The starting design was a 115-residue nanobody modelled against a bacterial addiction module toxin of the RelE/StbE family, with its three CDRs laid across a surface of helices and strands.

Target sequence: MFQIVASTKFLKDLKLLKKRSRADFDLLEAFITKLSISGHEGVDKKHRPHKLKGEYSGYWECHVKPDLLLIWNENSEILLLELVRTGTHSDLF

Starting nanobody sequence: QLQLVESGGGLVQAGGSMRLSCAASRNSDYLYRGWHRQAPGKQRELVAKITLSMPLYTDSVKGRFTISRDNTKNTVYLQMNSLKVEDTAVYYCAAFDIDTAEEYWGQGTQVTVSS

Folding the sequences together gives this model.
Amino acid sequence: MFQIVASTKFLKDLKLLKKRSRADFDLLEAFITKLSISGHEGVDKKHRPHKLKGEYSGYWECHVKPDLLLIWNENSEILLLELVRTGTHSDLF
Amino acid sequence: QLQLVESGGGLVQAGGSMRLSCAASRNSDYLYRGWHRQAPGKQRELVAKITLSMPLYTDSVKGRFTISRDNTKNTVYLQMNSLKVEDTAVYYCAAFDIDTAEEYWGQGTQVTVSS
């Protein structure tokens, strides 16, 4: 089970998401709770978990829903999960 | 400004139980809410927290303490069972408010466990 931390940018993303859609905020919260149990290995393949390249090289990404993305970093040695970004594809890329 | 108000502290005999409450002055979404404690001569340490919906406990309290929340009352609880003398400390509640992106602390409540 991972301990969760969040970047300053993730907190701003969360605030925006909550303003746009309470339903998406609630969905993201539930998704993160499940993610904290096993990290990327526990993510259903329908969410397409994969590692990013380029600017976010080494970070994980998945689709919470088709146009709601979550970017995180995980360190299984210390059981730490860092929430990095969330939002639509347009928001993040 | 968010204010956190602890209640429920006091004196209890070893082996006893106590419940702490932390009421928040407004309804908000919190990244985490939780409890820290500071015993005399020691650094403040995490006791328990809820990050989004997931509870976490420090090892010394696992199986004895339970953190819970009541969103209708904007309140977080710490149920402390099988209390030990080493649980004696000032207990502080803390919350990280997503809307302000700030961490807030209560004033602290004394818990004293006597043998």
């Amino acid at each position: 089970m991972f301990q969760i931390v969040a970047s300053t940018k993730f907190l701003k993303d969360l605030k925006l998401l909550k303003k746009r859609s309470r339903a998406d905020f609630d969905l993201l919260e539930a998704f993160i709770t499940k993610l904290s149990i096993s990290g990327h290995e526990g993510v259903d393949k329908k969410h397409r978990p994969h590692k990013l390249k380029g600017e976010y090289s080494g970070y994980w990404e998945c689709h919470v829903k088709p146009d709601l993305l979550l970017i995180w970093n995980e360190n299984s040695e210390i059981l730490l999960l860092e929430l990095v970004r969330t939002g639509t594809h347009s928001d993040l890329f | 400004q968010l204010q956190l108000v602890e209640s429920g502290g006091g004196l209890v005999q070893a082996g006893g139980s106590m419940r702490l409450s932390c009421a928040a002055s407004r309804n908000s979404d919190y990244l985490y809410r939780g409890w820290h404690r500071q015993a005399p001569g020691k650094q403040r340490e995490l006791v328990a927290k809820i990050t989004l919906s997931m509870p976490l406990y420090t090892d010394s309290v696992k199986g004895r303490f339970t953190i819970s929340r009541d969103n209708t009352k904007n309140t977080v609880y710490l149920q402390m069972n099988s209390l030990k003398v080493e649980d004696t400390a000032v207990y502080y509640c803390a919350a990280f408010d997503i809307d302000t992106a700030e961490e807030y602390w209560g004033q602290g409540t004394q818990v004293t466990v006597s043998s």

All structures and outcomes described here came from computation, and none from experiment. Residues were numbered sequentially along each chain, without an antibody numbering scheme.

In CDR1, D29 formed salt bridges with target K18 and R22 and lay against F25. In CDR2, T51, M54 and L56 covered the target's N-terminal stretch around Q3 and I4, while L52 and S53, joined by framework R69, met the target helix bearing E29. In CDR3, F96 rested on target L11, I98 on target L14 and F25, and D99 engaged target K15 and K18. Each candidate was made from, and compared with, the best design so far, called the template.

The first candidate carried M54V, replacing a CDR2 methionine that touched target M1, I4 and S36. According to the prediction, it held the target better, and it became the template. V54 kept target I4 and S36 and exchanged M1 for T33, while binder L31 gained a contact with target A6. A compact, β-branched side chain may have fitted more closely between strand and helix.

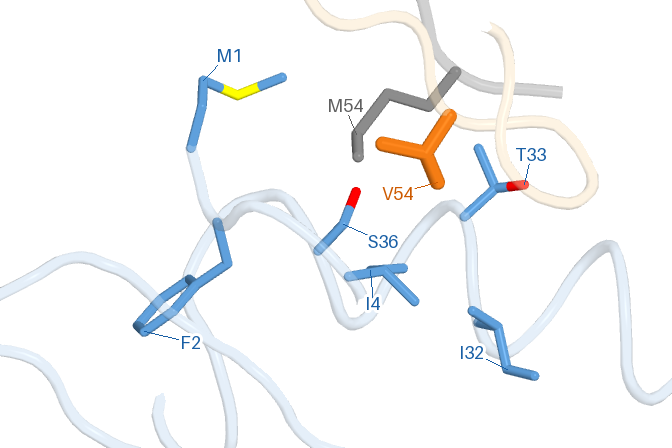
M54V beside target M1, I4, T33 and S36, with the old side chain gray, the new one orange and target residues blue. In every panel, a dashed line is a polar contact in that particular model; the text follows the consensus of the predictions, so the two can differ.

The binder was next altered by V54W/I98W, exchanging that valine and the CDR3 isoleucine that lay against target L14, K15 and F25. Its predicted grip was greatly loosened, and the template was kept. No reliable pose emerged. Either indole could have been too large for its site, but their effects could not be separated.

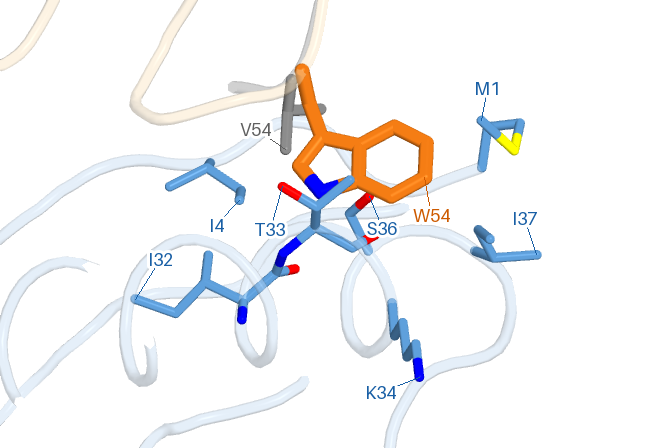
V54W laid onto the template's pose, near target I4, I32, T33 and S36.

V54L lengthened the side chain that sat among target I4, T33 and S36. It was predicted to impair binding and was set aside. L54 touched only target M1, and the contacts of binder L31 with target A6 and binder I98 with target K15 disappeared. Since methionine and leucine both ranked below valine, the site appeared to prefer a short side chain over additional hydrophobic surface.

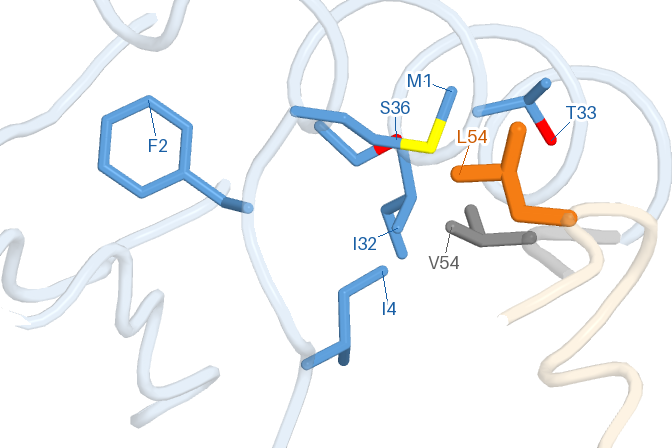
V54L with target M1, I4, T33 and S36.

S53T added a methyl group to the CDR2 serine that touched and hydrogen-bonded to target E29. Its computed effect on binding was about neutral, so the template retained serine. T53 lay against target E29 and T33 and directed its hydrogen bond to the latter. One polar partner had seemingly been traded for another of similar value.

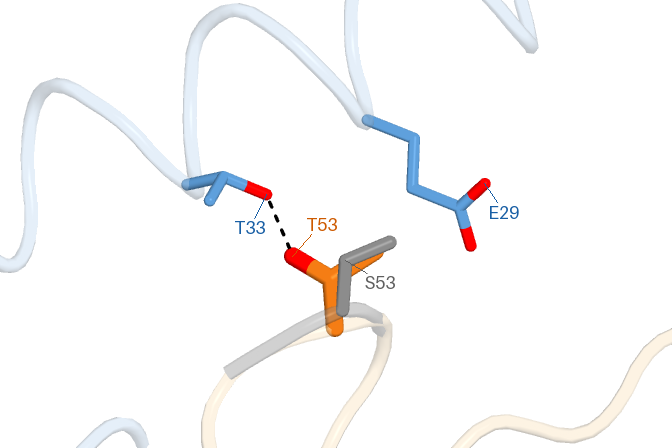
S53T with target E29 and T33.

S53L/F96R replaced the same serine together with the CDR3 phenylalanine resting on target L11. With both in place, predicted binding fell sharply, and neither was kept. The complex could not be modelled with confidence. Leucine removed a hydroxyl and arginine brought charge to a hydrophobic contact on a lysine-rich helix, so either might have been responsible.

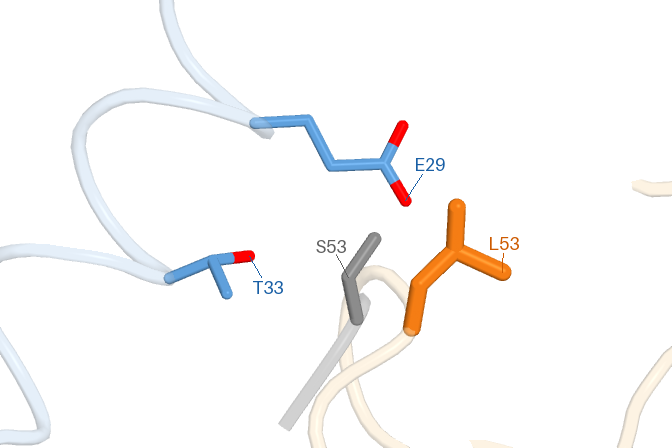
S53L superimposed on the template's pose, with target E29 and T33.

L52Q changed a CDR2 leucine that only grazed target L14, E29, I32 and L83. The prediction made this candidate far worse at holding the target, leaving the template unchanged. No dependable placement was found. Light as its contacts were, the leucine faced a largely nonpolar patch, where an amide would probably have shed water without adequate compensation.

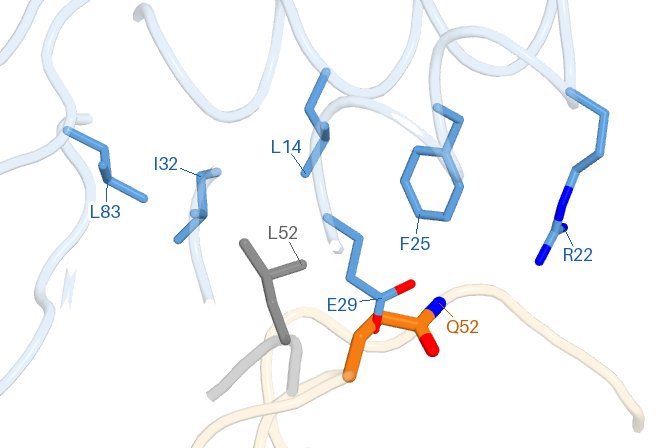
L52Q laid onto the template's pose, among target L14, F25, E29, I32 and L83.

D29Q/I98Y altered both the CDR1 aspartate paired with target K18 and R22 and the isoleucine on target L14, K15 and F25. The modelled grip was much weakened, and the pair was discarded. With no trustworthy pose to inspect, the loss of the negative charge and crowding by the aromatic ring both remained plausible causes.

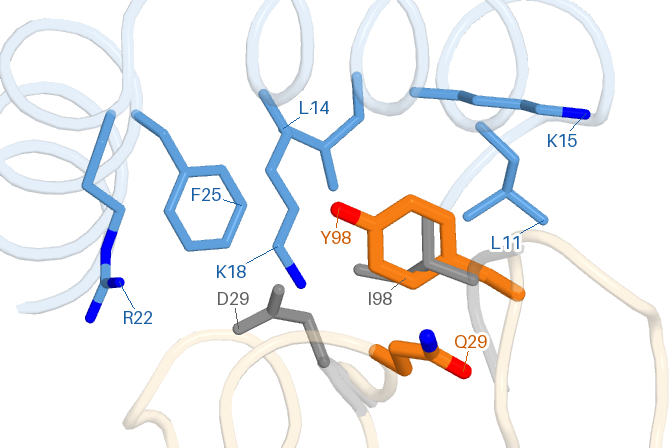
I98Y and D29Q with target L14, K15, K18, R22 and F25.

L52V shortened the leucine that skimmed target L14, E29, I32 and L83. By the computation it probably impaired binding, and leucine stayed. V52 touched target E29 and I32, but binder S53 and R69 lost their polar bonds to target E29, and binder L31 left target A6. The shorter side chain may have shifted the loop's seating, suggesting that hydrophobicity alone was insufficient here.

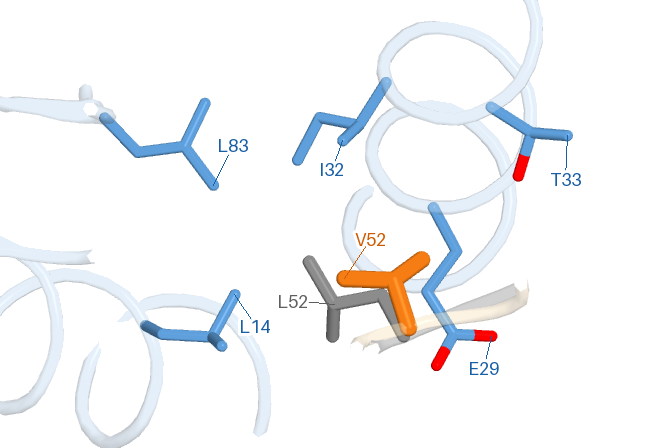
L52V with target L14, E29, I32 and L83.

T51S removed a methyl group from the CDR2 threonine lying against target I4. The predicted effect was unfavorable, and the replacement was not adopted. S51 made only glancing contact with that isoleucine, so the methyl had probably supplied useful nonpolar packing against the strand.

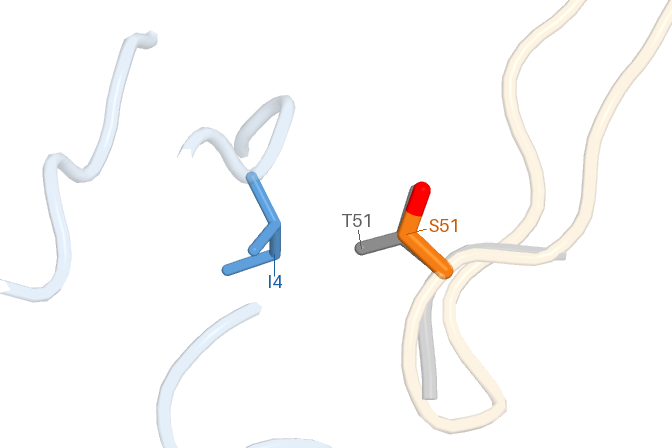
T51S beside target I4.

L31K/D99R replaced a CDR1 leucine touching target A6 and L11, and a CDR3 aspartate that made a backbone hydrogen bond to target K15 and a salt bridge with K18. With these replacements, expected binding dropped steeply, and the template stood. No convincing pose was obtained. Added positive charge was probably ill suited to this basic helix, although neither replacement was tested alone.

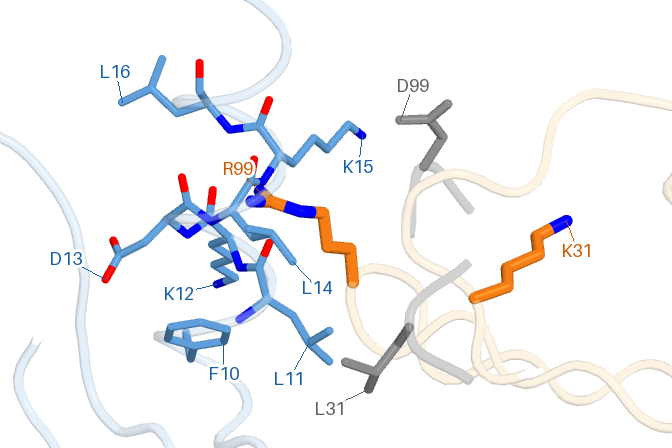
L31K and D99R superimposed on the template's pose, with target L11, K12, L14 and K15.

I98L moved the branch point of the side chain contacting target L14, K15 and F25. According to the prediction, the binder held the target less well, so isoleucine was retained. L98 still reached target L14 and F25 but no longer K15. Because the two residues are isomers, the difference pointed to shape rather than size.

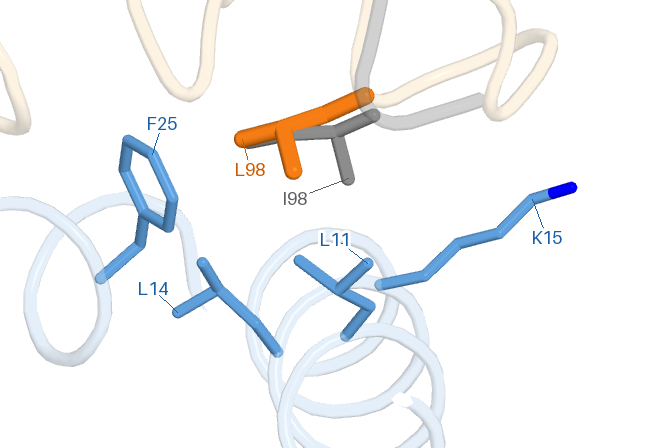
I98L with target L11, L14, K15 and F25.

The binder was then altered by T51F/I98L, combining the same isoleucine replacement with an aromatic ring in place of the threonine on target I4. Its computed grip loosened, and the template remained. F51 reached target I4 and L83, L98 again lacked target K15, and binder L31 lost target A6. As I98L had been unfavorable alone, this result said little about the phenylalanine.

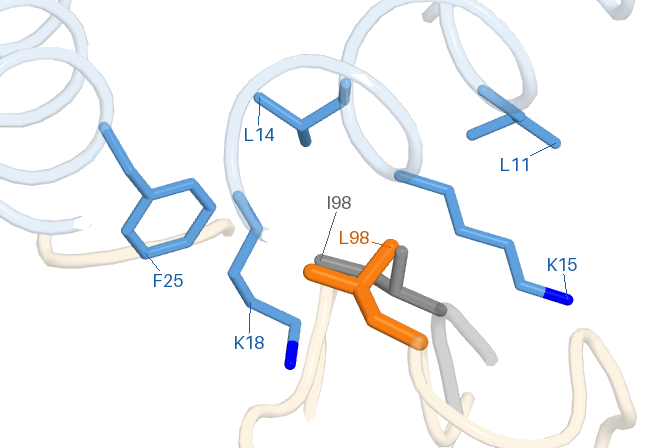
I98L in the T51F/I98L candidate, with target L14, K15, K18 and F25.

T51F/Y57N again replaced the threonine on target I4, this time with a change at a CDR2 tyrosine that had no stable target contact. The pair was predicted to improve binding and joined V54 in the template. F51 spread across target I4, A6 and L83, and the backbone of N57 hydrogen-bonded to target Q3. Binder K49 gained a hydrogen bond to the backbone of target I4, which binder L56 now also touched. In exchange, binder L31 lost target A6 and binder R69 its salt bridge with target E29. Closer engagement of the strand probably outweighed these losses, but neither replacement could be credited individually.

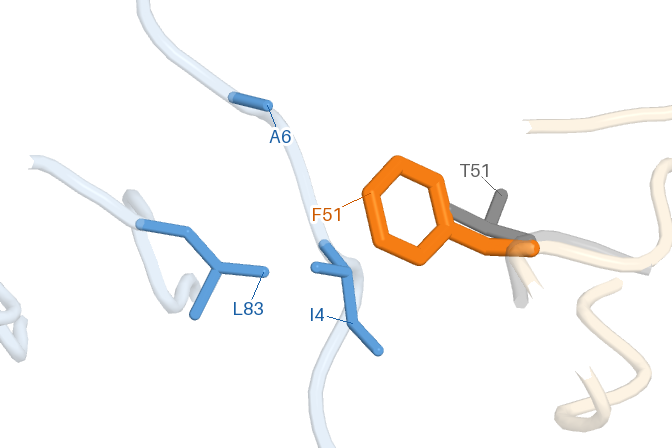
T51F with target I4, A6 and L83.

L52I was evaluated on this template, in which the leucine rested against target E29. The computed verdict was strongly unfavorable, and leucine was kept. I52 also touched target E29, so the contacts did not explain the result. Taken with the valine candidate, it suggested that β-branching was poorly tolerated at this position.

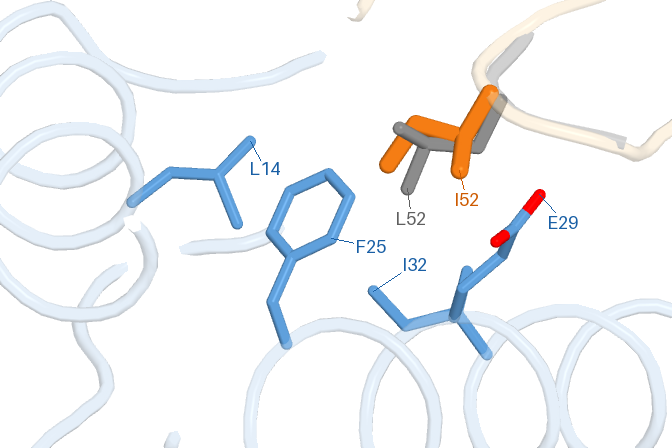
L52I with target L14, F25, E29 and I32.

A101Q extended a CDR3 alanine that made no consistent contact with the target. With it in place, predicted binding rose, and the candidate became the template. Q101 lay against target L11 and K15 and hydrogen-bonded to the backbone of L11, although binder D29 lost its contact with target F25. Glutamine apparently offered both the length to reach the helix and an amide to bond with it.

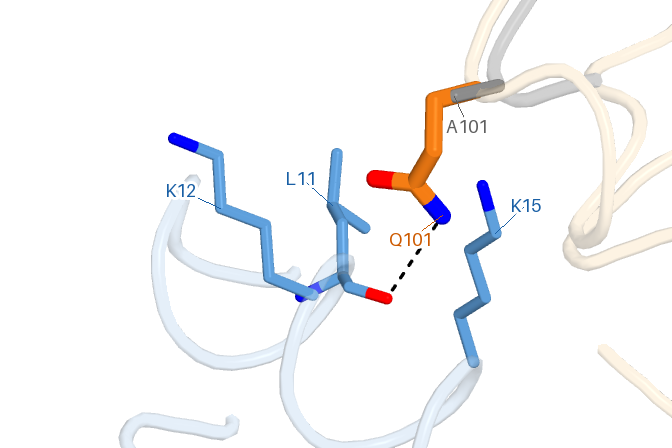
A101Q with target L11, K12 and K15.

Q101M exchanged that glutamine, with its contacts to target L11 and K15, for a nonpolar residue of similar length. The prediction had the binder holding the target less well, and glutamine was retained. M101 touched target L11, K12 and K15, and contacts returned between binder D29 and target F25 and between binder V54 and target S36, but the hydrogen bond was gone. That bond seemed to be worth more than the added packing.

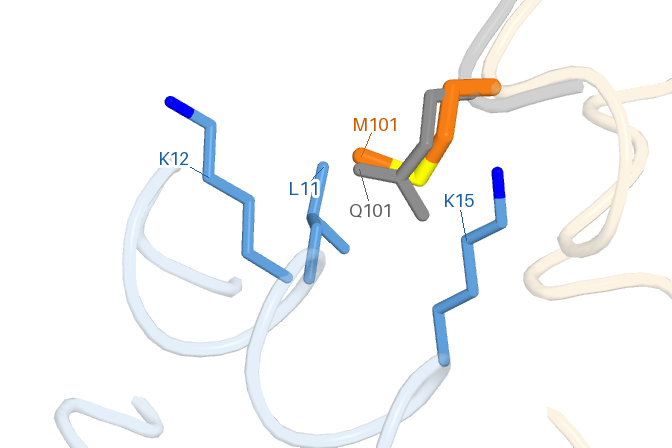
Q101M with target L11, K12 and K15.

The best design overall was therefore T51F/M54V/Y57N/A101Q, which had a confidently modelled interface and was predicted to bind far better than the starting nanobody.

Final nanobody sequence: QLQLVESGGGLVQAGGSMRLSCAASRNSDYLYRGWHRQAPGKQRELVAKIFLSVPLNTDSVKGRFTISRDNTKNTVYLQMNSLKVEDTAVYYCAAFDIDTQEEYWGQGTQVTVSS

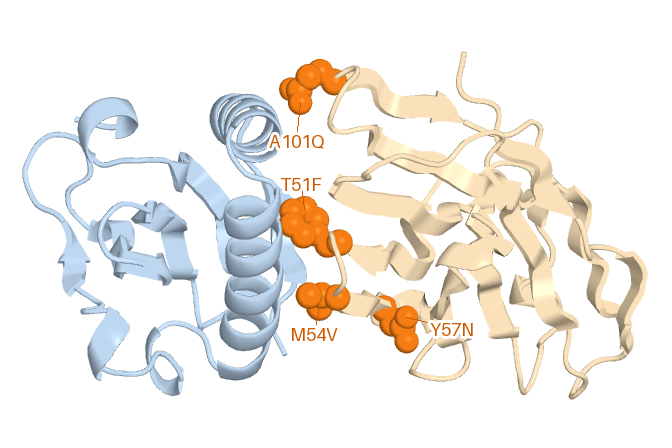
The whole final complex, with the target pale blue, the binder pale orange and the side chains of T51F/M54V/Y57N/A101Q as orange spheres.

Taken together, the predictions favored a binder that engaged both the target's N-terminal strand and its neighboring helices. Along the strand, they favored nonpolar packing from binder position 51, best as phenylalanine accompanied by N57, with support from K49 and L56 and a compact valine at 54. Facing the helix around target E29, they favored leucine at binder position 52 and accepted serine or threonine at 53. On and around the lysine-rich helix, the preferred binder kept acidic D29 and D99 opposite the positive charges, used hydrophobic L31, F96 and I98 to cover target L11, L14 and F25, and placed a hydrogen-bonding glutamine at 101.

The predictions disfavored serine at binder position 51, polar or β-branched residues at 52, longer side chains at 54, leucine at 98 and methionine at 101. On the weaker evidence of paired replacements, they also argued against large aromatics at 54 and 98, loss of the acid at 29, and positive charge at 31, 96 or 99.